Reshaping a minibinder against a NUDIX domain protein

The surface this binder covers is built largely from beta strands, rich in aromatic and aliphatic side chains and bordered by loops, a short helix and the end of the chain. It belongs to a NUDIX domain-containing protein from Microbacteriaceae. A 67-residue minibinder meets it with a helix, three strands and their loops.

Target sequence: MNAGPERLLVRKAVGYVVRDGRLLVFTHDDVPLETAGVQVPAGAIESSESPATAVVREVLGETGGAARIIDALGVERYDVWPSKAEVHERYFFQLEPLDDSHCGQWSAGEGDPSDGGSVQRWTCQWIPLEHAHV

Starting binder: MKEINKEVLKLKKKYGGDYAVIVIYSEGIYTAHVFRKGKISKDNKIVQSNDKEEIIEKIKEVLEEMR

Predicted complex (target, then binder):
Amino acid sequence: MNAGPERLLVRKAVGYVVRDGRLLVFTHDDVPLETAGVQVPAGAIESSESPATAVVREVLGETGGAARIIDALGVERYDVWPSKAEVHERYFFQLEPLDDSHCGQWSAGEGDPSDGGSVQRWTCQWIPLEHAHV
Amino acid sequence: MKEINKEVLKLKKKYGGDYAVIVIYSEGIYTAHVFRKGKISKDNKIVQSNDKEEIIEKIKEVLEEMR
């Protein structure tokens, strides 16, 4: 294997929060659905952090909802060269919410736009698992 | 994403409706998670590709394996 430079390993966690046959997703308020699509909680794993800790942190931070891990679903590496000299290693988990405080649809995002700078806002909602490929 | 969703629906019709497929596109990479409804952690497969046609083929292969 000698195509391109040596790769940096980048670890990411991905959380599928499932309840009653529905998946927690979010969409960015300022981006058309056809452009961005639906997202699930995900983010980079910090250097001193386990993948399990990272996914719980990302779910809470991105949705405001506390969740617990039900199972690990797998780990996948993908070489993103030539876009970047990186291999992305994604850790996938199934989670469930800890309580019923986040039902239906709600807003989440960056907490405090102190000076009129743009705030990252998104809308969280539950979609049936059979429609999760929209 | 709409074109991928159309192909997934065709594949689900062909192989029966007991599967769910989650497709995420991020940082130039399609990730598809294929699983049997109600059993996400036991009968699941994850495939990735940066190419739309290739990810569709990988989803098809996974559905054939899981039958």
């Amino acid at each position: 294997m000698n195509a391109g430079p040596e790769r940096l390993l980048v670890r990411k966690a991905v959380g599928y929060v499932v309840r009653d046959g529905r998946l927690l997703v979010f969409t960015h308020d300022d981006v058309p659905l056809e452009t961005a699509g639906v997202q699930v909680p995900a983010g980079a794993i910090e250097s001193s952090e386990s993948p399990a800790t990272a996914v719980v942190r990302e779910v809470l931070g991105e949705t405001g909802g506390a969740a617990r891990i039900i199972d690990a679903l797998g780990v996948e590496r993908y070489d993103v060269w030539p876009s970047k000299a990186e291999v992305h290693e994604r850790y996938f988990f199934q989670l469930e919410p800890l309580d019923d405080s986040h039902c239906g649809q709600w807003s989440a995002g960056e907490g405090d736009p102190s000076d009129g700078g743009s705030v990252q806002r998104w809308t969280c909602q539950w979609i049936p698992l059979e429609h999760a490929h929209v | 994403m709409k074109e991928i969703n159309k192909e997934v629906l065709k594949l689900k019709k062909k192989y029966g409706g007991d599967y769910a497929v989650i497709v995420i596109y991020s940082e130039g990479i399609y990730t598809a998670h294929v699983f049997r409804k109600g059993k996400i952690s036991k009968d699941n497969k994850i495939v990735q590709s940066n190419d739309k046609e290739e990810i569709i083929e990988k989803i098809k292969e996974v559905l054939e394996e899981m039958r």

Every structure and binding outcome here is predicted, with nothing measured in the lab. Each variant is built on the current lead, the best design up to that point.

Q: Would leucine in place of the binder's Asn50 be worth keeping?

A: Yes, predicted binding improves, and this becomes the current lead. Both residues rest against target Tyr78 from a loop and make a backbone hydrogen bond to it. Leucine plausibly suits the aromatic ring better, though contacts also shift elsewhere, including a new hydrogen bond from binder His33 to target Tyr16.

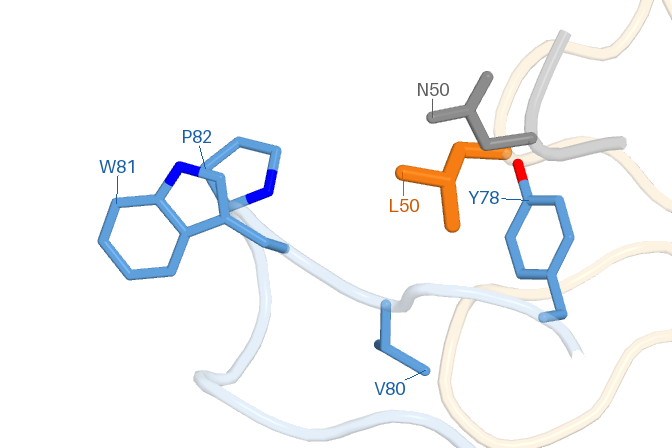
Leucine (orange) in place of Asn50 (gray), with target Tyr78, Val80, Trp81 and Pro82 in blue. Throughout, dashed lines are the polar contacts of just the one model drawn; the text goes by what most predictions agree on, which may be fewer bonds.

Q: Is aspartate in place of the binder's Lys12 favourable or unfavourable for binding?

A: Unfavourable, by prediction, so lysine stays. From the helix, lysine only grazes target Glu130 and His133, and aspartate makes no lasting contact. A negative charge near Glu130 may be unwelcome.

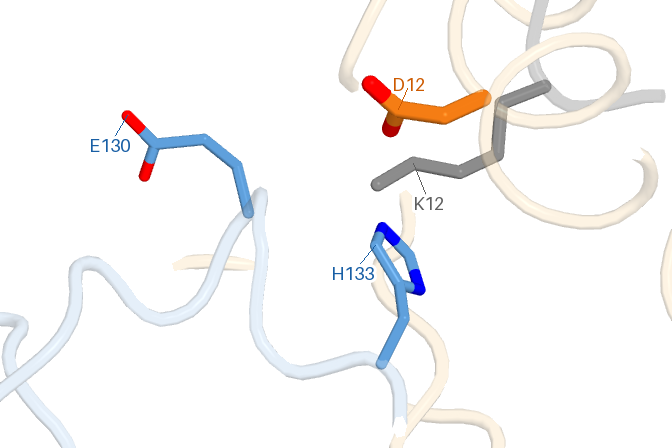
Aspartate in place of Lys12, with target Glu130 and His133.

Q: How would the binder fare with glutamate in place of Ile24 and methionine in place of Phe35?

A: Likely far worse than the current lead, which stands. Both strand positions lose their packing: Ile24 against target Gln39 and Val40, and Phe35 against target Tyr16 and Leu73. Their replacements hardly reach the target, but neither swap can be blamed alone.

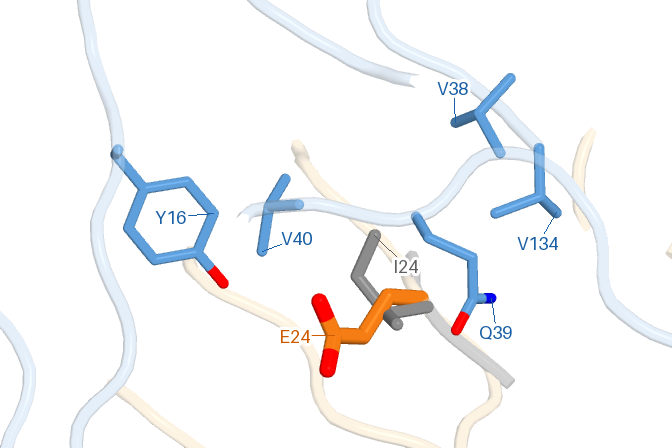
Glutamate in place of Ile24, with target Val38, Gln39 and Val40.

Q: With tyrosine in place of Val23, would the binder lose its grip?

A: Yes, its predicted grip loosens, so valine stays. Either strand residue pairs its backbone with target Ala132 and leans on target His133. The contacts do not explain the decline.

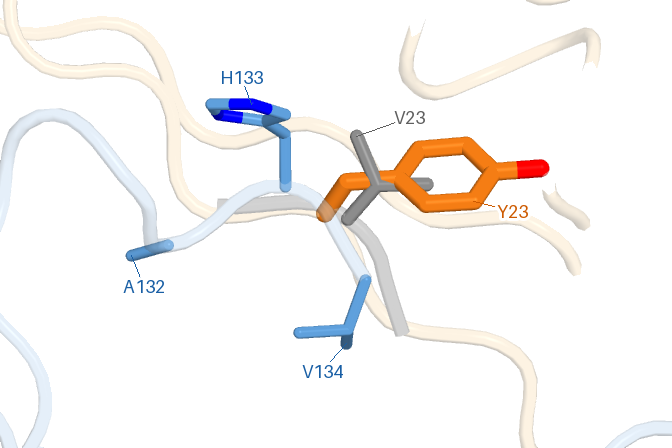
Tyrosine in place of Val23, with target Ala132, His133 and Val134.

Q: Do glutamate in place of the binder's Asn5 and lysine in place of its Tyr25 strengthen or weaken the complex?

A: They weaken the modelled complex and are dropped. In the helix, Glu5 still touches target His133 but loses asparagine's hydrogen bond to it and its packing with target Val134. In the first strand, Lys25 loses a backbone hydrogen bond to target Gln39. Either loss could matter.

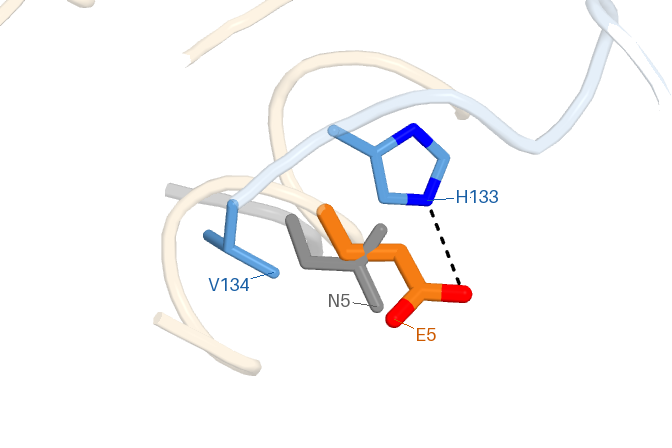
Glutamate in place of Asn5, with target His133 and Val134.

Q: Would binding suffer with arginine in place of the binder's Val8 and leucine in place of its Val23?

A: Yes, predicted binding suffers badly, and both valines stay. Arg8 keeps the helix's contact with target His133, but Leu23 pairs its backbone with target Val134 instead of Ala132. This suggests that the target's tail slips along the binder strand, perhaps to accommodate the extra bulk.

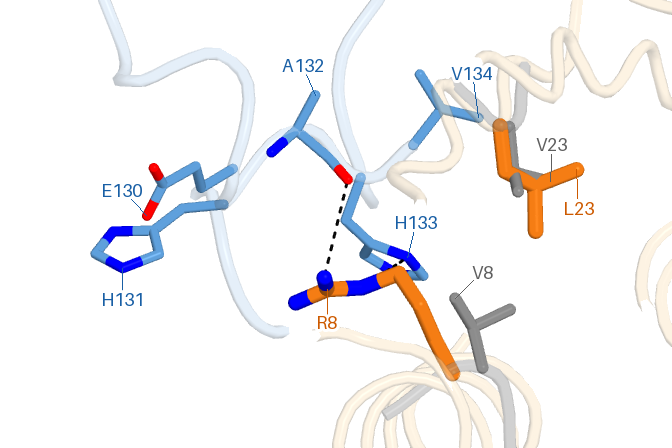
Leucine in place of Val23 and arginine in place of Val8, with target Glu130 through Val134.

Q: Would glycine in place of the binder's Ile46 be worth adopting?

A: Yes, computed binding improves, and the swap is carried forward. This third-strand position trades packing against target Glu76 and Phe92 for a backbone hydrogen bond to Glu76, while binder Leu50 reaches target Ser83. Removing the side chain may let the strand settle closer.

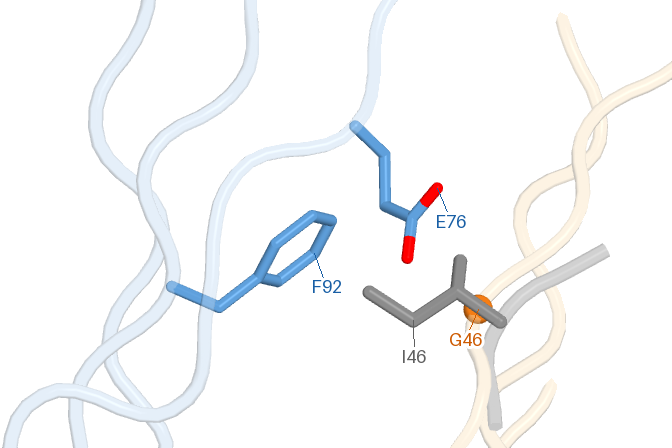
Glycine in place of Ile46, with target Glu76 and Phe92.

Q: Are leucine in place of the binder's Lys12 and glutamate in place of its Ile24 favourable or unfavourable?

A: Favourable in the prediction, and both join the current lead. Leu12 gives up lysine's hydrogen bond to the backbone of target Glu130 and lies against target His133. Where isoleucine simply touched target Val40, Glu24 hydrogen bonds to that residue's backbone and packs against target Gln39.

The same glutamate was part of a much poorer variant earlier, so its value may depend on its surroundings. The credit here belongs to the pair.

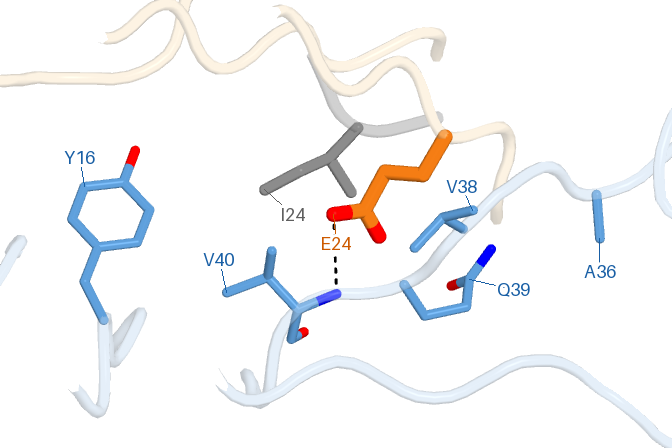
Glutamate in place of Ile24, with target Tyr16, Gln39 and Val40.

Q: How would the binder do with phenylalanine in place of Met1 and lysine in place of Glu27?

A: Likely much worse than the current lead, so neither is kept. At the chain's start, Phe1 touches target Glu34 and Gly37 but loses methionine's backbone pairing with Glu34. Reversing the charge at loop position 27 breaks a salt bridge to the target's Lys12. Both lost polar links may contribute.

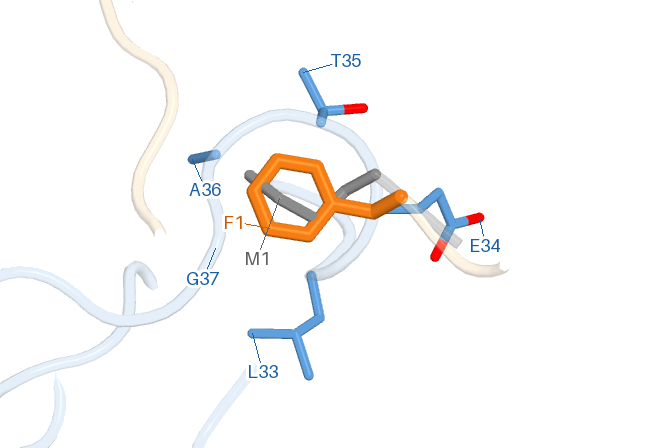
Phenylalanine in place of Met1, with target Leu33 through Gly37.

Q: With isoleucine in place of Gly46 and histidine in place of Leu50, would the binder's hold loosen?

A: Yes, its predicted hold loosens greatly, and the current lead stands. Ile46 regains target Phe92 but loses glycine's backbone hydrogen bond, which in the current lead goes to target Tyr16. His50 adds a hydrogen bond to target Tyr78, yet packs against target Pro82 instead of Tyr78, Val80 and Ser83. The result fits the earlier gains from glycine and leucine.

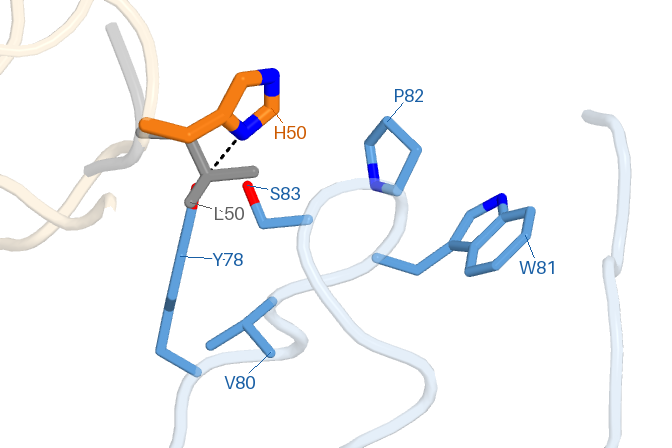
Histidine in place of Leu50, with target Tyr78, Val80, Pro82 and Ser83.

Q: Does lysine in place of the binder's Tyr25, on its own, strengthen or weaken the complex?

A: Neither, as predicted binding is about the same, and tyrosine stays. Packing against target Ala36 disappears, but backbone pairing with it survives, so the ring seems dispensable. This points toward Glu5 as the trouble in the earlier pair, although the lead has changed since.

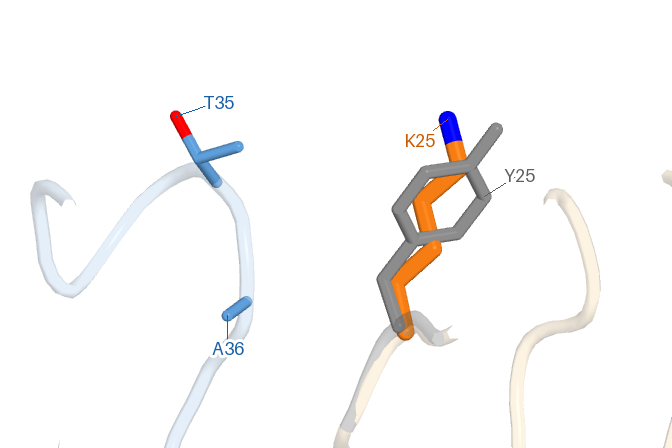
Lysine in place of Tyr25, with target Thr35 and Ala36.

Q: Would alanine in place of the binder's Val8 and valine in place of its Ile29 hurt binding?

A: Yes, computed binding falls sharply, and both are dropped. Ala8 no longer reaches target His133, while Val29, in the second strand, keeps isoleucine's contact with target Val80. The helix shows the clearer loss, but trimming either side chain could be costly.

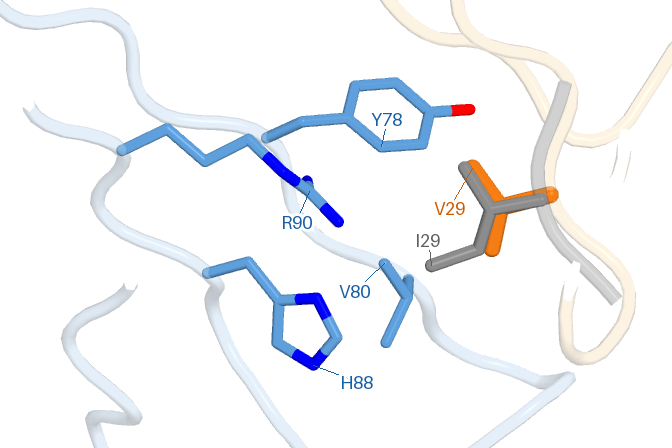
Valine in place of Ile29, with target Tyr78, Val80, His88 and Arg90.

Q: Is leucine in place of the binder's Lys42 worth keeping?

A: No, predicted binding declines. Both loop residues only brush target Asp71, Ala72 and Leu73, so direct contacts explain little. Lysine's charge may simply be a better neighbour for the aspartate.

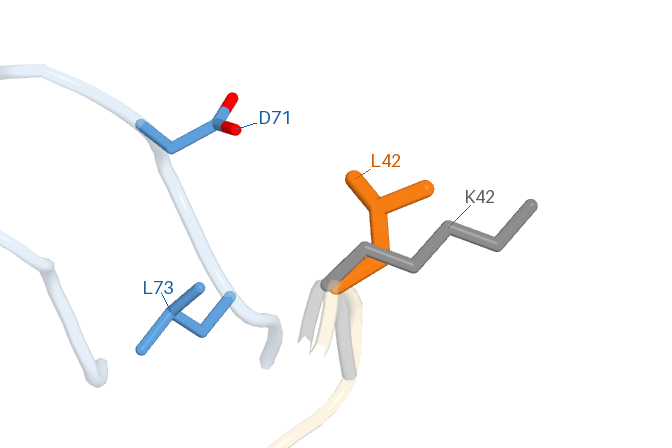
Leucine in place of Lys42, with target Asp71 and Leu73.

Q: Are tyrosine in place of the binder's Glu24 and isoleucine in place of its Gln48 favourable or unfavourable?

A: Unfavourable for modelled binding, so neither goes forward. Tyr24 hydrogen bonds to target Tyr16 but gives up the bond to the backbone of target Val40. In the third strand, Ile48 keeps target Tyr78 and Arg90 and adds Glu76. The added packing may not make up for the polar groups removed.

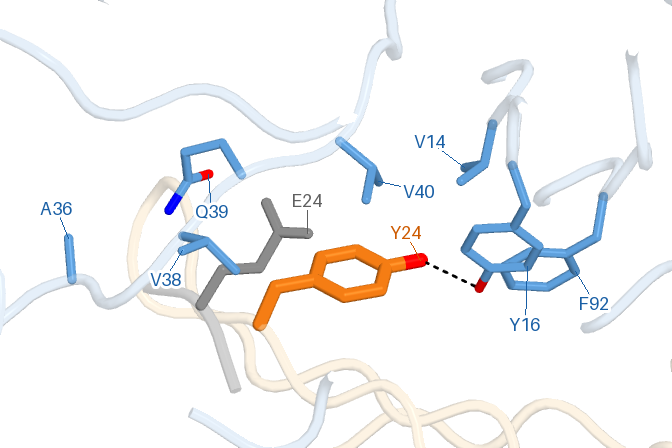
Tyrosine in place of Glu24, with target Tyr16, Gln39 and Val40.

Q: Were the binder to carry phenylalanine in place of Asn44 and tyrosine in place of Lys45, how would it fare?

A: Likely far worse, leaving the current lead unchanged. Loop position 44 goes from faint contact to nothing steady. On the adjoining strand, Tyr45 covers the same target residues as lysine, Leu73 through Glu76 and Phe92, and adds a hydrogen bond to the backbone of Val75. The contacts give no clear cause, though losing a positive charge beside target Glu76 is a candidate.

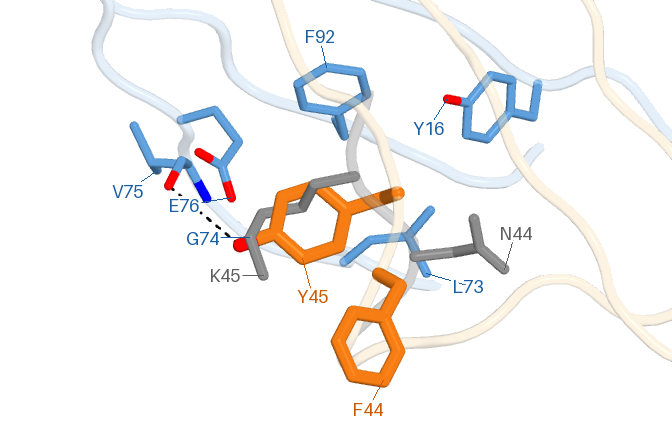
Tyrosine in place of Lys45 and phenylalanine in place of Asn44, with target Leu73 through Glu76 and Phe92.

Q: With leucine in place of Ile29 and tryptophan in place of Phe35, would the binder lose its grip?

A: No, its predicted grip tightens, and both are kept. Leu29 shifts from target Val80 to Tyr78. Trp35 leaves target Tyr16, retains Leu23 and Leu129, and hydrogen bonds to the backbone of Leu129. Tryptophan's ring offers a donor that phenylalanine lacks, which may help, but neither swap is tested alone.

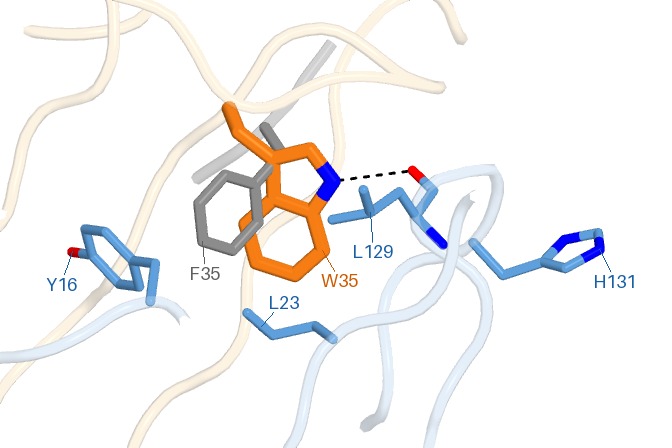
Tryptophan in place of Phe35, with target Tyr16, Leu23, Leu129 and His131.

This last variant is the best overall, carrying Leu12, Glu24, Leu29, Trp35, Gly46 and Leu50. It is predicted to bind far better than the starting design, and its interface is modelled with confidence.

Final binder: MKEINKEVLKLLKKYGGDYAVIVEYSEGLYTAHVWRKGKISKDNKGVQSLDKEEIIEKIKEVLEEMR

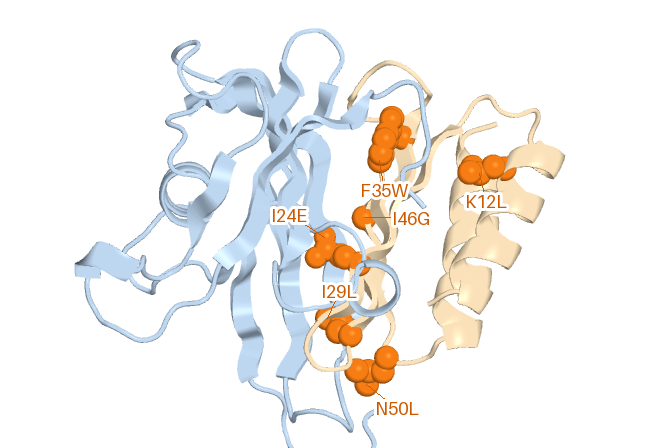
The final complex, with the target in pale blue, the binder in pale orange and the changed side chains as orange spheres.

For this target, the predictions favour nonpolar packing combined with backbone hydrogen bonds. The clearest preferences, each tested alone, are binder Leu50 against target Tyr78 and glycine at binder position 46. Supported only in pairs are binder Leu12 with Glu24, which reaches the backbone of target Val40, and binder Leu29 with Trp35, which meet target Tyr78 and Leu129 respectively. Binder Lys42 and Lys45 end up in salt bridges with target Asp71 and Glu76, so positive charge looks useful there, while binder position 25 seems to work mainly through its backbone.

On the binder, the predictions discourage aspartate at 12, larger side chains at 23 and leucine at 42. Less certainly, because those swaps came in pairs, they also favour leaving Met1, Asn5, Val8 and Glu27 alone.